The binder covers a patch of the bacterial pilus assembly protein PilZ where several strands and their neighbouring loops present aromatic rings, prolines and small nonpolar side chains, with charged residues among them.

Target sequence: MAEKRNINRYRKRLQLRFGENGPAHMAFTEDISESGLFIRTSRVYPPNTNLEIELLSIEDDELVNMKGVVMWAKAVPSALLRTAKKSGMGVKITNITSGEECYNKLLD

Starting binder sequence: SSEEIARLADRWWSLLILIDELAERIEYLQRTGEASDEELERLERILAILMKEYDRLVAILERAWREGEFDEQ

Predicted starting complex, target first:
């Protein structure tokens, strides 16, 4: 592992809830990795926003609770540009407060 | 570097806000008829320039996300 650093990202559509003051808003992931996830949502937050996330692991019938920080987002109103663009935000996981083993099983 | 990526993300967010404000202004002027056709065309050209820069920044950030650059030490 001397020179190469890789983050494996997996295209997975997983149900979650997220929010600044509790996981109130429902959405789905587009991809996940060891260190982060991309949330498909029209409810995007500015970079450096702290989020609480509750991810549903259907396989284990368990919730994965985590905290993250918004690293980047994309959101362009379609009325402005003639093209529909997918909205969402890239979130770095800062802490998995419960269900870490379940989350790790999803990384495949 | 992750600091450079973070600065680009902040710049991107600022640009999004500016784009939204300009687009709302153009729509208002179109609806009310308070601006000449020449002024509207000028504002639309400015908006197009901002949108190109926005798209460029998104492409950079999206590539950085896929390549794991947000997780560098």
């Amino acid at each position: 592992m001397a020179e190469k650093r890789n983050i494996n990202r997996y295209r997975k559509r997983l149900q979650l809830r997220f929010g600044e003051n509790g996981p109130a808003h429902m959405a789905f992931t587009e991809d996940i990795s060891e260190s982060g996830l991309f949330i498909r949502t029209s409810r995007v937050y500015p970079p450096n926003t702290n989020l609480e996330i509750e991810l549903l692991s259907i396989e284990d019938d368990e919730l994965v609770n985590m905290k993250g920080v918004v690293m980047w987002a994309k959101a362009v109103p379609s009325a402005l540009l003639r093209t529909a663009k997918k909205s969402g935000m890239g979130v770095k996981i800062t802490n998995i407060t419960s269900g870490e083993e379940c989350y790790n099983k999803l990384l495949d | 570097s992750s600091e450079e990526i973070a600065r680009l993300a902040d710049r991107w967010w600022s640009l999004l806000i500016l784009i939204d404000e300009l687009a709302e202004r153009i729509e208002y002027l179109q609806r009310t008829g308070e601006a000449s056709d020449e002024e509207l065309e000028r504002l639309e050209r400015i908006l197009a320039i901002l949108m190109k820069e926005y798209d460029r920044l998104v492409a950079i950030l999206e590539r950085a996300w896929r390549e794991g650059e947000f997780d560098e030490q």

The binder is a 73-residue miniprotein with two helices and a trailing loop. Every structure here is a prediction, and every change in binding is a model's assessment of that prediction, with nothing measured. Each round mutates the best design so far, called the parent, and mutations are always in the binder.

## Round 1: position 65

The first mutation is W to L at position 65, in the second helix. The tryptophan packs against target R9, G36, L37, F38, W72, G90 and V91, and hydrogen-bonds to D31 and, through the backbone, to R9.

The variant underperforms the parent in silico, and the model cannot place it reliably. Target glycines leave room for a broad ring, which leucine probably cannot fill. Leucine also lacks a side-chain hydrogen-bond donor.

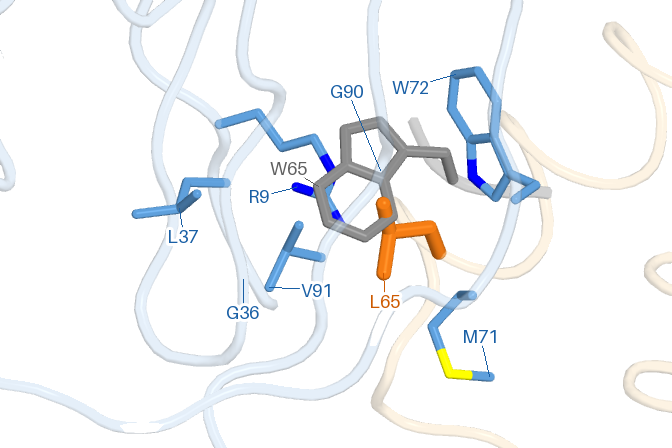
W to L at position 65 near target R9, G36, W72 and G90, with the old side chain gray, the new one orange and target residues blue. These views use one predicted model apiece and draw its polar contacts as dashes; the text goes by what most predictions agree on, which may be fewer bonds.

## Round 2: positions 20 and 70

This round combines D to R at position 20 with F to S at position 70. In the first helix, D20 grazes target P77, while F70 in the loop rests on target M71 and W72.

The pair ranks lower, with no dependable binding geometry. Losing an aromatic cover for that nonpolar patch could be responsible, as could the charge reversal.

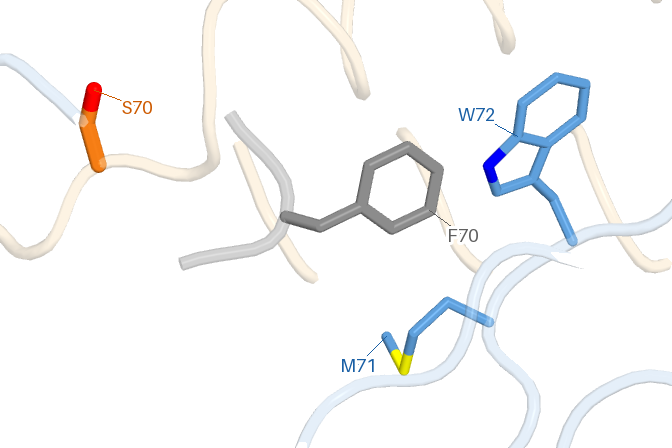
F to S at position 70 beside target M71 and W72, with the variant overlaid on the parent's pose.

## Round 3: position 16

The mutation is L to Y at position 16, where the first helix meets target A75.

It outperforms the parent in silico by a wide margin and is carried forward. Tyrosine keeps A75 and reaches target P77. Elsewhere, binder A9, W12 and E62 gain packing on target W72, A75 and K74, respectively. Aromatic rings stack well on proline, which likely helps seat the helix.

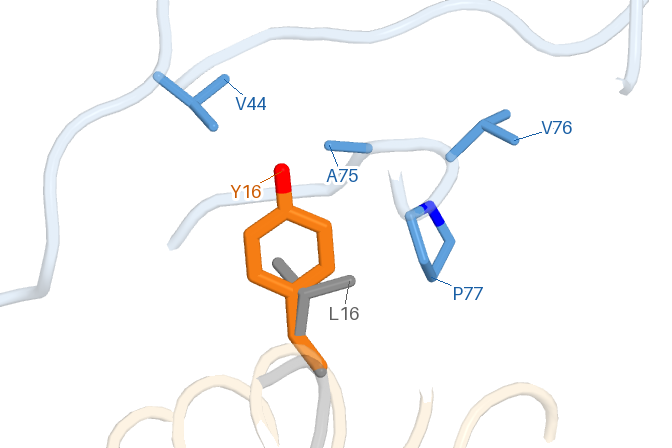
L to Y at position 16, with target V44, A75, V76 and P77.

## Round 4: positions 61 and 71

Here L to A at position 61 accompanies D to L at position 71. L61, in the second helix, leans on target W72. D71, in the loop, touches target I7 and hydrogen-bonds to S35.

This design ranks far lower. A61 still meets W72, and L71 lies against target S35 and K92 without the hydrogen bond. Binder A9 shifts from target W72 to P47, and binder W12 loses target A75. Reduced nonpolar bulk and the missing polar contact are both plausible causes.

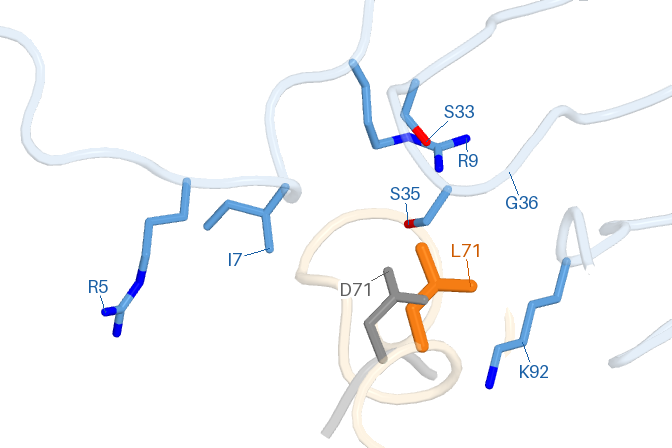
D to L at position 71, with target I7, R9, S35 and K92.

## Round 5: position 65

Next comes W to A at position 65, replacing the ring that lies among target G36, F38, W72 and G90 and bonds to D31.

The variant falls far below the parent in silico and has no trustworthy pose. Alanine presumably leaves even more of the site empty than leucine does, suggesting that the tryptophan anchors the binder.

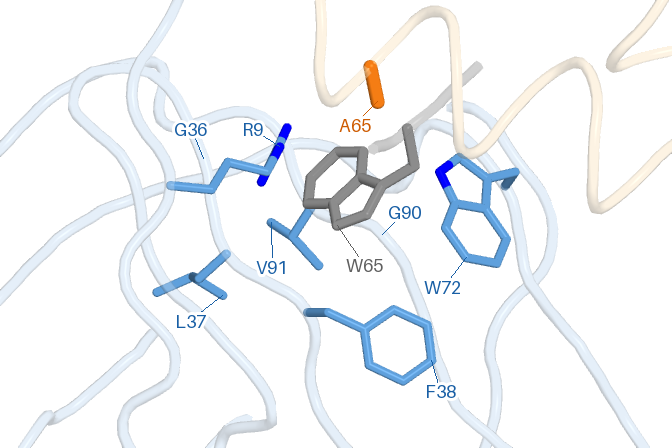
W to A at position 65, with target R9, G36, F38, W72 and G90.

## Round 6: position 71

D to T at position 71 alters the loop residue that contacts target I7 and hydrogen-bonds to S35.

The result ranks lower. Threonine retains I7 but, like leucine, makes no bond to S35. A carboxylate seems better suited to this spot, close to the positive charge of target R9.

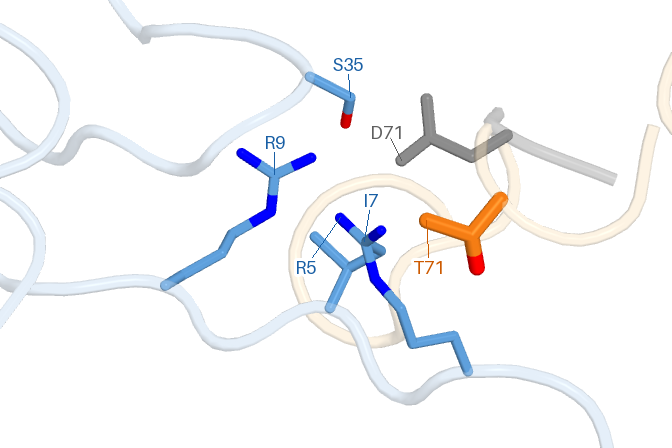
D to T at position 71, with target R5, I7, R9 and S35.

## Round 7: position 61

The mutation is L to M at position 61, which sits against target W72.

Methionine underperforms in silico. It still touches W72, but binder W12 loses target A75, W13 loses target V44, and A9 picks up target P47. Leucine's compact, branched shape may hold the helices in place better than a flexible chain does.

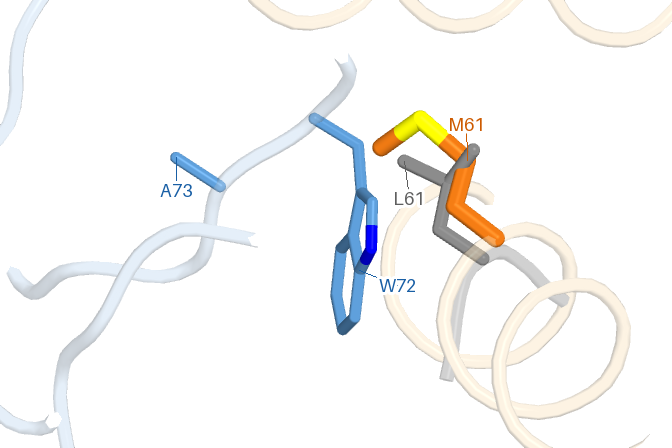
L to M at position 61, beside target W72 and A73.

## Round 8: positions 16, 24 and 54

Three mutations arrive together: Y to H at position 16, E to H at position 24 and Y to I at position 54. Y16 packs on target A75 and P77, and E24 skims A79. Y54, in the second helix, touches target P77 and hydrogen-bonds to the A75 backbone.

The combination ranks higher and becomes the parent. H24 now rests on target A79, yet H16 only brushes its partners, I54 has no lasting target contact, and binder D20 loses its packing on P77. The contacts do not readily explain the gain, and no single mutation can be credited.

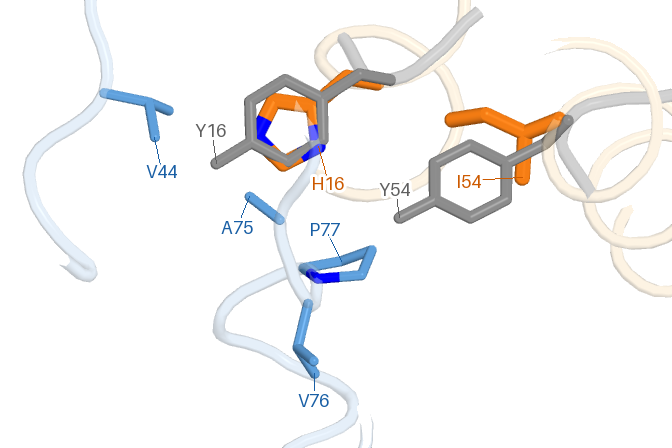
Y to H at position 16 and Y to I at position 54, with target V44, A75, V76 and P77.

## Round 9: positions 20, 62 and 68

This round makes D to S at position 20, E to D at position 62 and G to M at position 68. D20 hydrogen-bonds to the side chain and backbone of target S78. E62, in the second helix, packs on target W72 and K74 and forms a salt bridge with K74. G68, in the loop, has no regular target partner.

The variant underperforms heavily in silico, and its placement is uncertain. Shorter side chains may fail to reach S78 and K74, or replacing glycine may strain the loop. These effects cannot be separated.

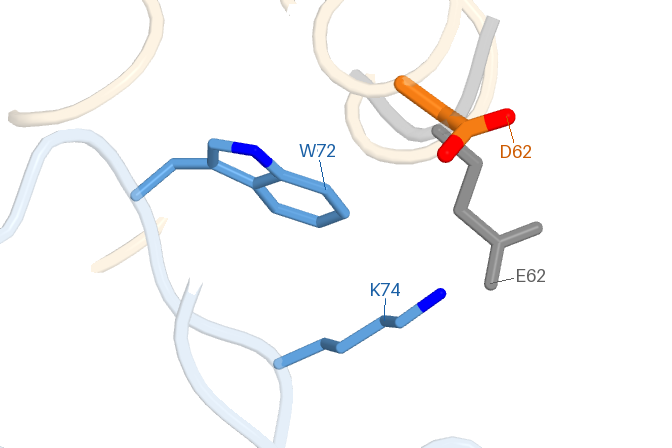
E to D at position 62, beside target W72 and K74.

## Round 10: position 72

E to D at position 72 shortens a residue near the binder's end that lightly touches target E3 and K92.

The ranking is essentially unchanged, so the parent stays. D72 meets target K4, but a contact between two probably mobile chain ends may count for little.

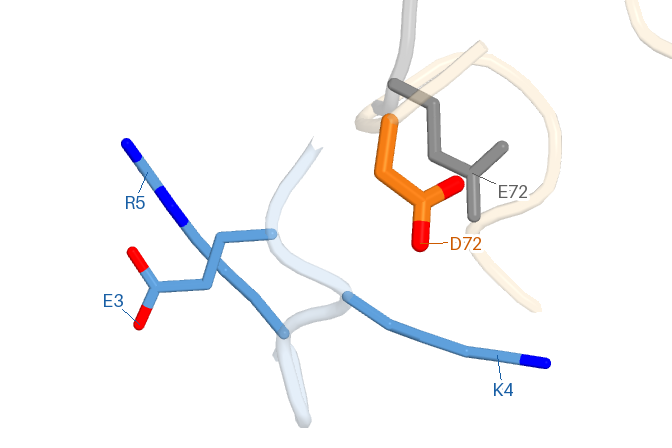
E to D at position 72, with target E3, K4 and R5.

## Round 11: positions 72 and 73

The mutations are E to T at position 72 and Q to H at position 73. Both original residues graze target K92, and E72 also brushes target E3.

This variant comes out level with the parent and is not kept. Neither new residue holds a target contact, consistent with a tail that contributes little.

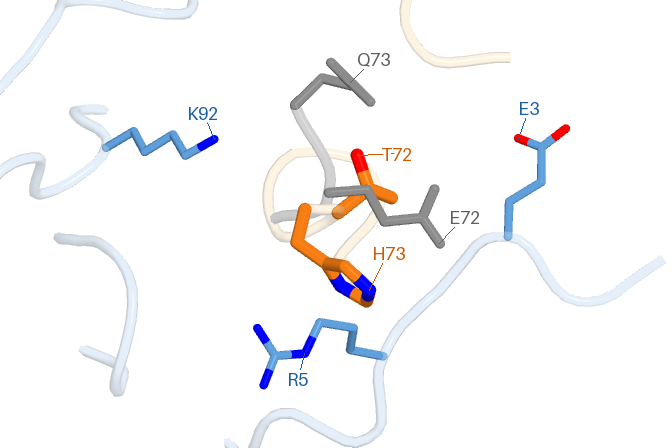
E to T at position 72 and Q to H at position 73, with target E3, R5 and K92.

## Round 12: positions 16 and 27

H to Y at position 16 is paired with E to R at position 27, both in the first helix. H16 makes only glancing contact with target A75 and P77, and E27 has no persistent partner on the target.

The pair outperforms the parent in silico, and both mutations are carried forward. Y16 packs on target V44, A75 and P77, and binder D20 regains P77. R27 makes no stable target contact. Tyrosine is the likelier contributor given round 3, though the charge change could also matter.

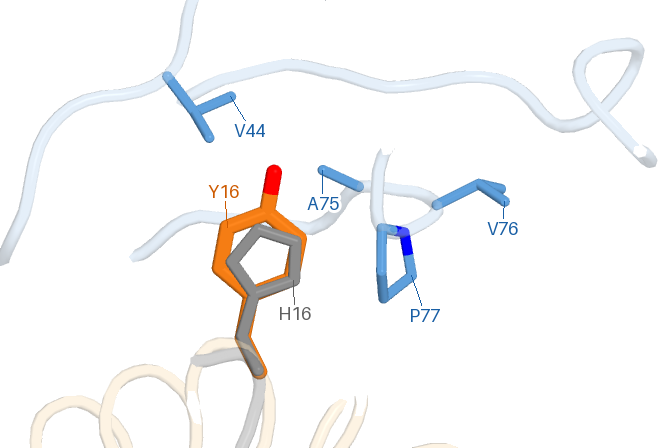
H to Y at position 16, with target V44, A75, V76 and P77.

## Round 13: position 61

L to Q at position 61 puts a polar side chain where leucine meets target W72.

The design ranks lower. Q61 keeps that contact, but the first helix rearranges: A9 moves from target W72 to P47, W12 trades target K74 for P46, W13 loses target V44, and I5 gains target M71. Glutamine probably lacks the nonpolar shape that maintains the parent's fit.

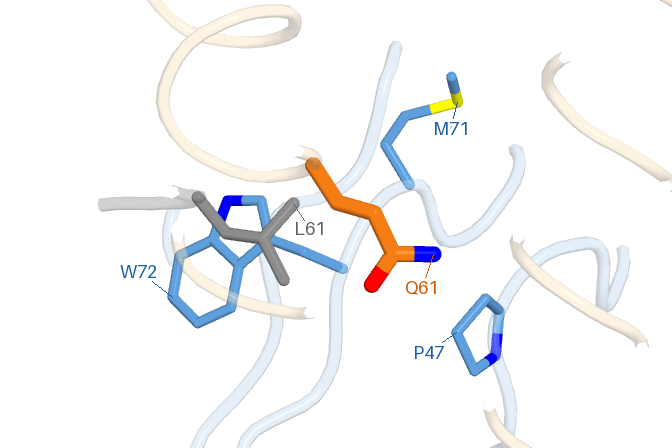
L to Q at position 61, with target P47, M71 and W72.

## Round 14: position 61

L to A at position 61 now appears alone, trimming the side chain that lies on target W72.

It ranks much lower than the parent. Alanine still touches W72, but binder A9 again slips to target P47, while W12 and W13 lose target A75 and V44, respectively. Leucine appears to act as a spacer that positions the first helix, and this mutation could account for much of the drop in round 4.

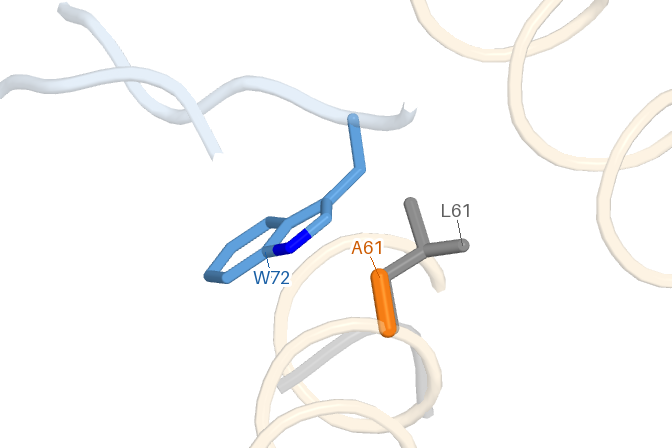
L to A at position 61, beside target W72.

## Round 15: position 10

D to N at position 10 removes a charge from the first helix, where it skims target P47 and N48.

In silico the two designs are about even, and the parent remains. N10 packs on P47, while binder D71 loses a salt bridge with target R9. The changes may offset each other, or both may be minor.

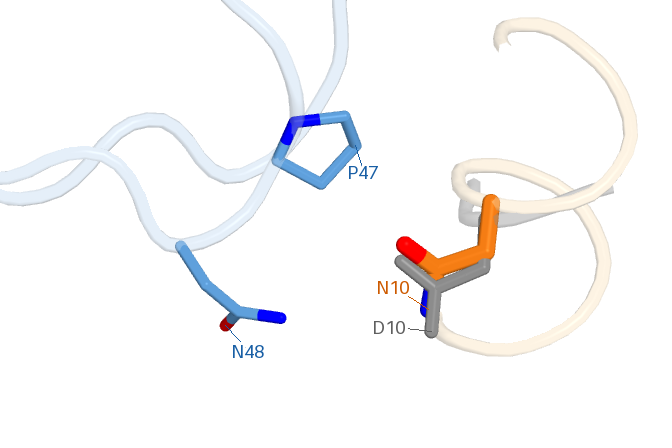
D to N at position 10, with target P47 and N48.

## Round 16: positions 10 and 24

D to Q at position 10 comes with H to M at position 24. D10 lightly contacts target P47 and N48, and H24 rests on target A79.

The ranking hardly moves, and neither mutation is kept. Q10 settles on P47, M24 only grazes A79, and the bridge from binder D71 to target R9 again disappears. These peripheral positions seem tolerant of substitution.

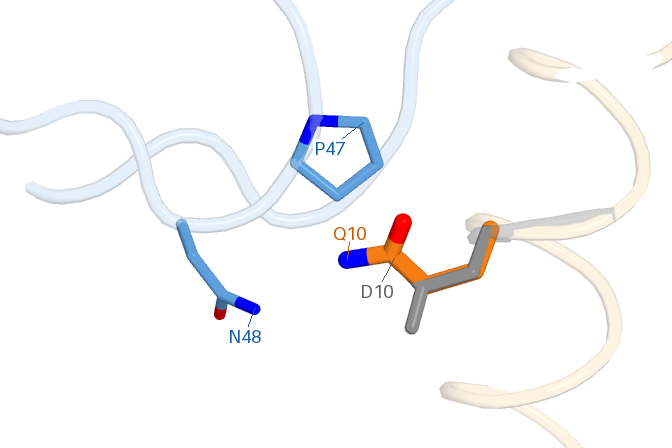
D to Q at position 10, with target P47 and N48.

## Round 17: positions 61, 65 and 72

This round makes L to W at position 61, W to D at position 65 and E to K at position 72. L61 packs on target W72, W65 covers the site around target G36 and G90 and bonds to D31, and E72 brushes target R5.

The variant underperforms sharply in silico, and the model finds no convincing pose. Aspartate would bring a charge into a largely nonpolar site near the acidic target D31, and a tryptophan at 61 may crowd its neighbours. Individual contributions remain unresolved.

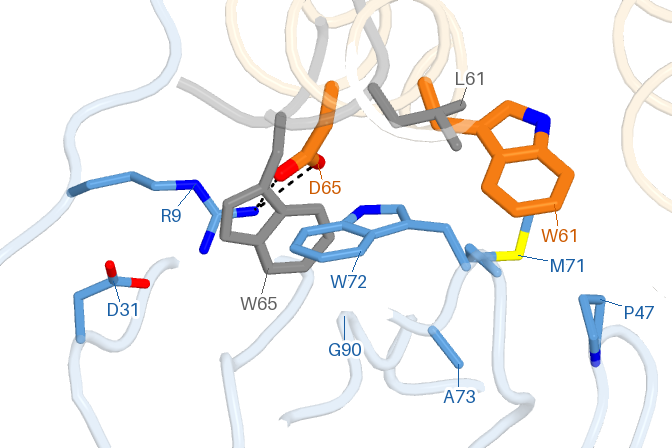
W to D at position 65 and L to W at position 61, with target R9, D31, W72 and G90.

## What the target favors

The best design comes from round 12. It ranks far higher than the start and has a confidently predicted interface. It carries L to Y at position 16, E to H at position 24, E to R at position 27 and Y to I at position 54.

Final binder sequence: SSEEIARLADRWWSLYILIDELAHRIRYLQRTGEASDEELERLERILAILMKEIDRLVAILERAWREGEFDEQ

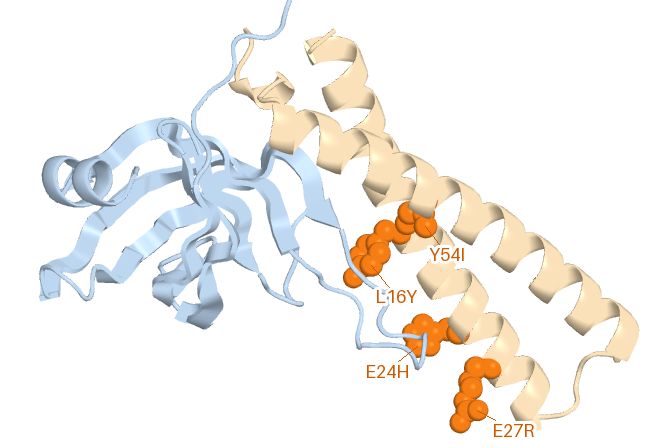
The final complex, with the target pale blue, the binder pale orange and side chains that differ from the start as orange spheres.

The predictions favor a nonpolar centre built around target W72. Binder position 65 needs tryptophan to cover the glycine-lined site and bond to target D31. Position 61 prefers leucine to smaller, more flexible or polar replacements, even though those still touch W72. Position 16 favors tyrosine against target V44, A75 and P77. Binder W12 and W13 also pack extensively, but are never varied.

Around this centre, the models favor aspartate at binder position 71, by target S35 and R9. Binder D20 bonding to target S78 and A79, E62 pairing with target K74, and F70 covering target M71 and W72 also look worth preserving, although they are only changed in combinations. Positions 10, 24, 72 and 73 appear to offer more freedom. For predicted binding, avoid shrinking or adding charge to the central side chains, or stripping the carboxylate from position 71.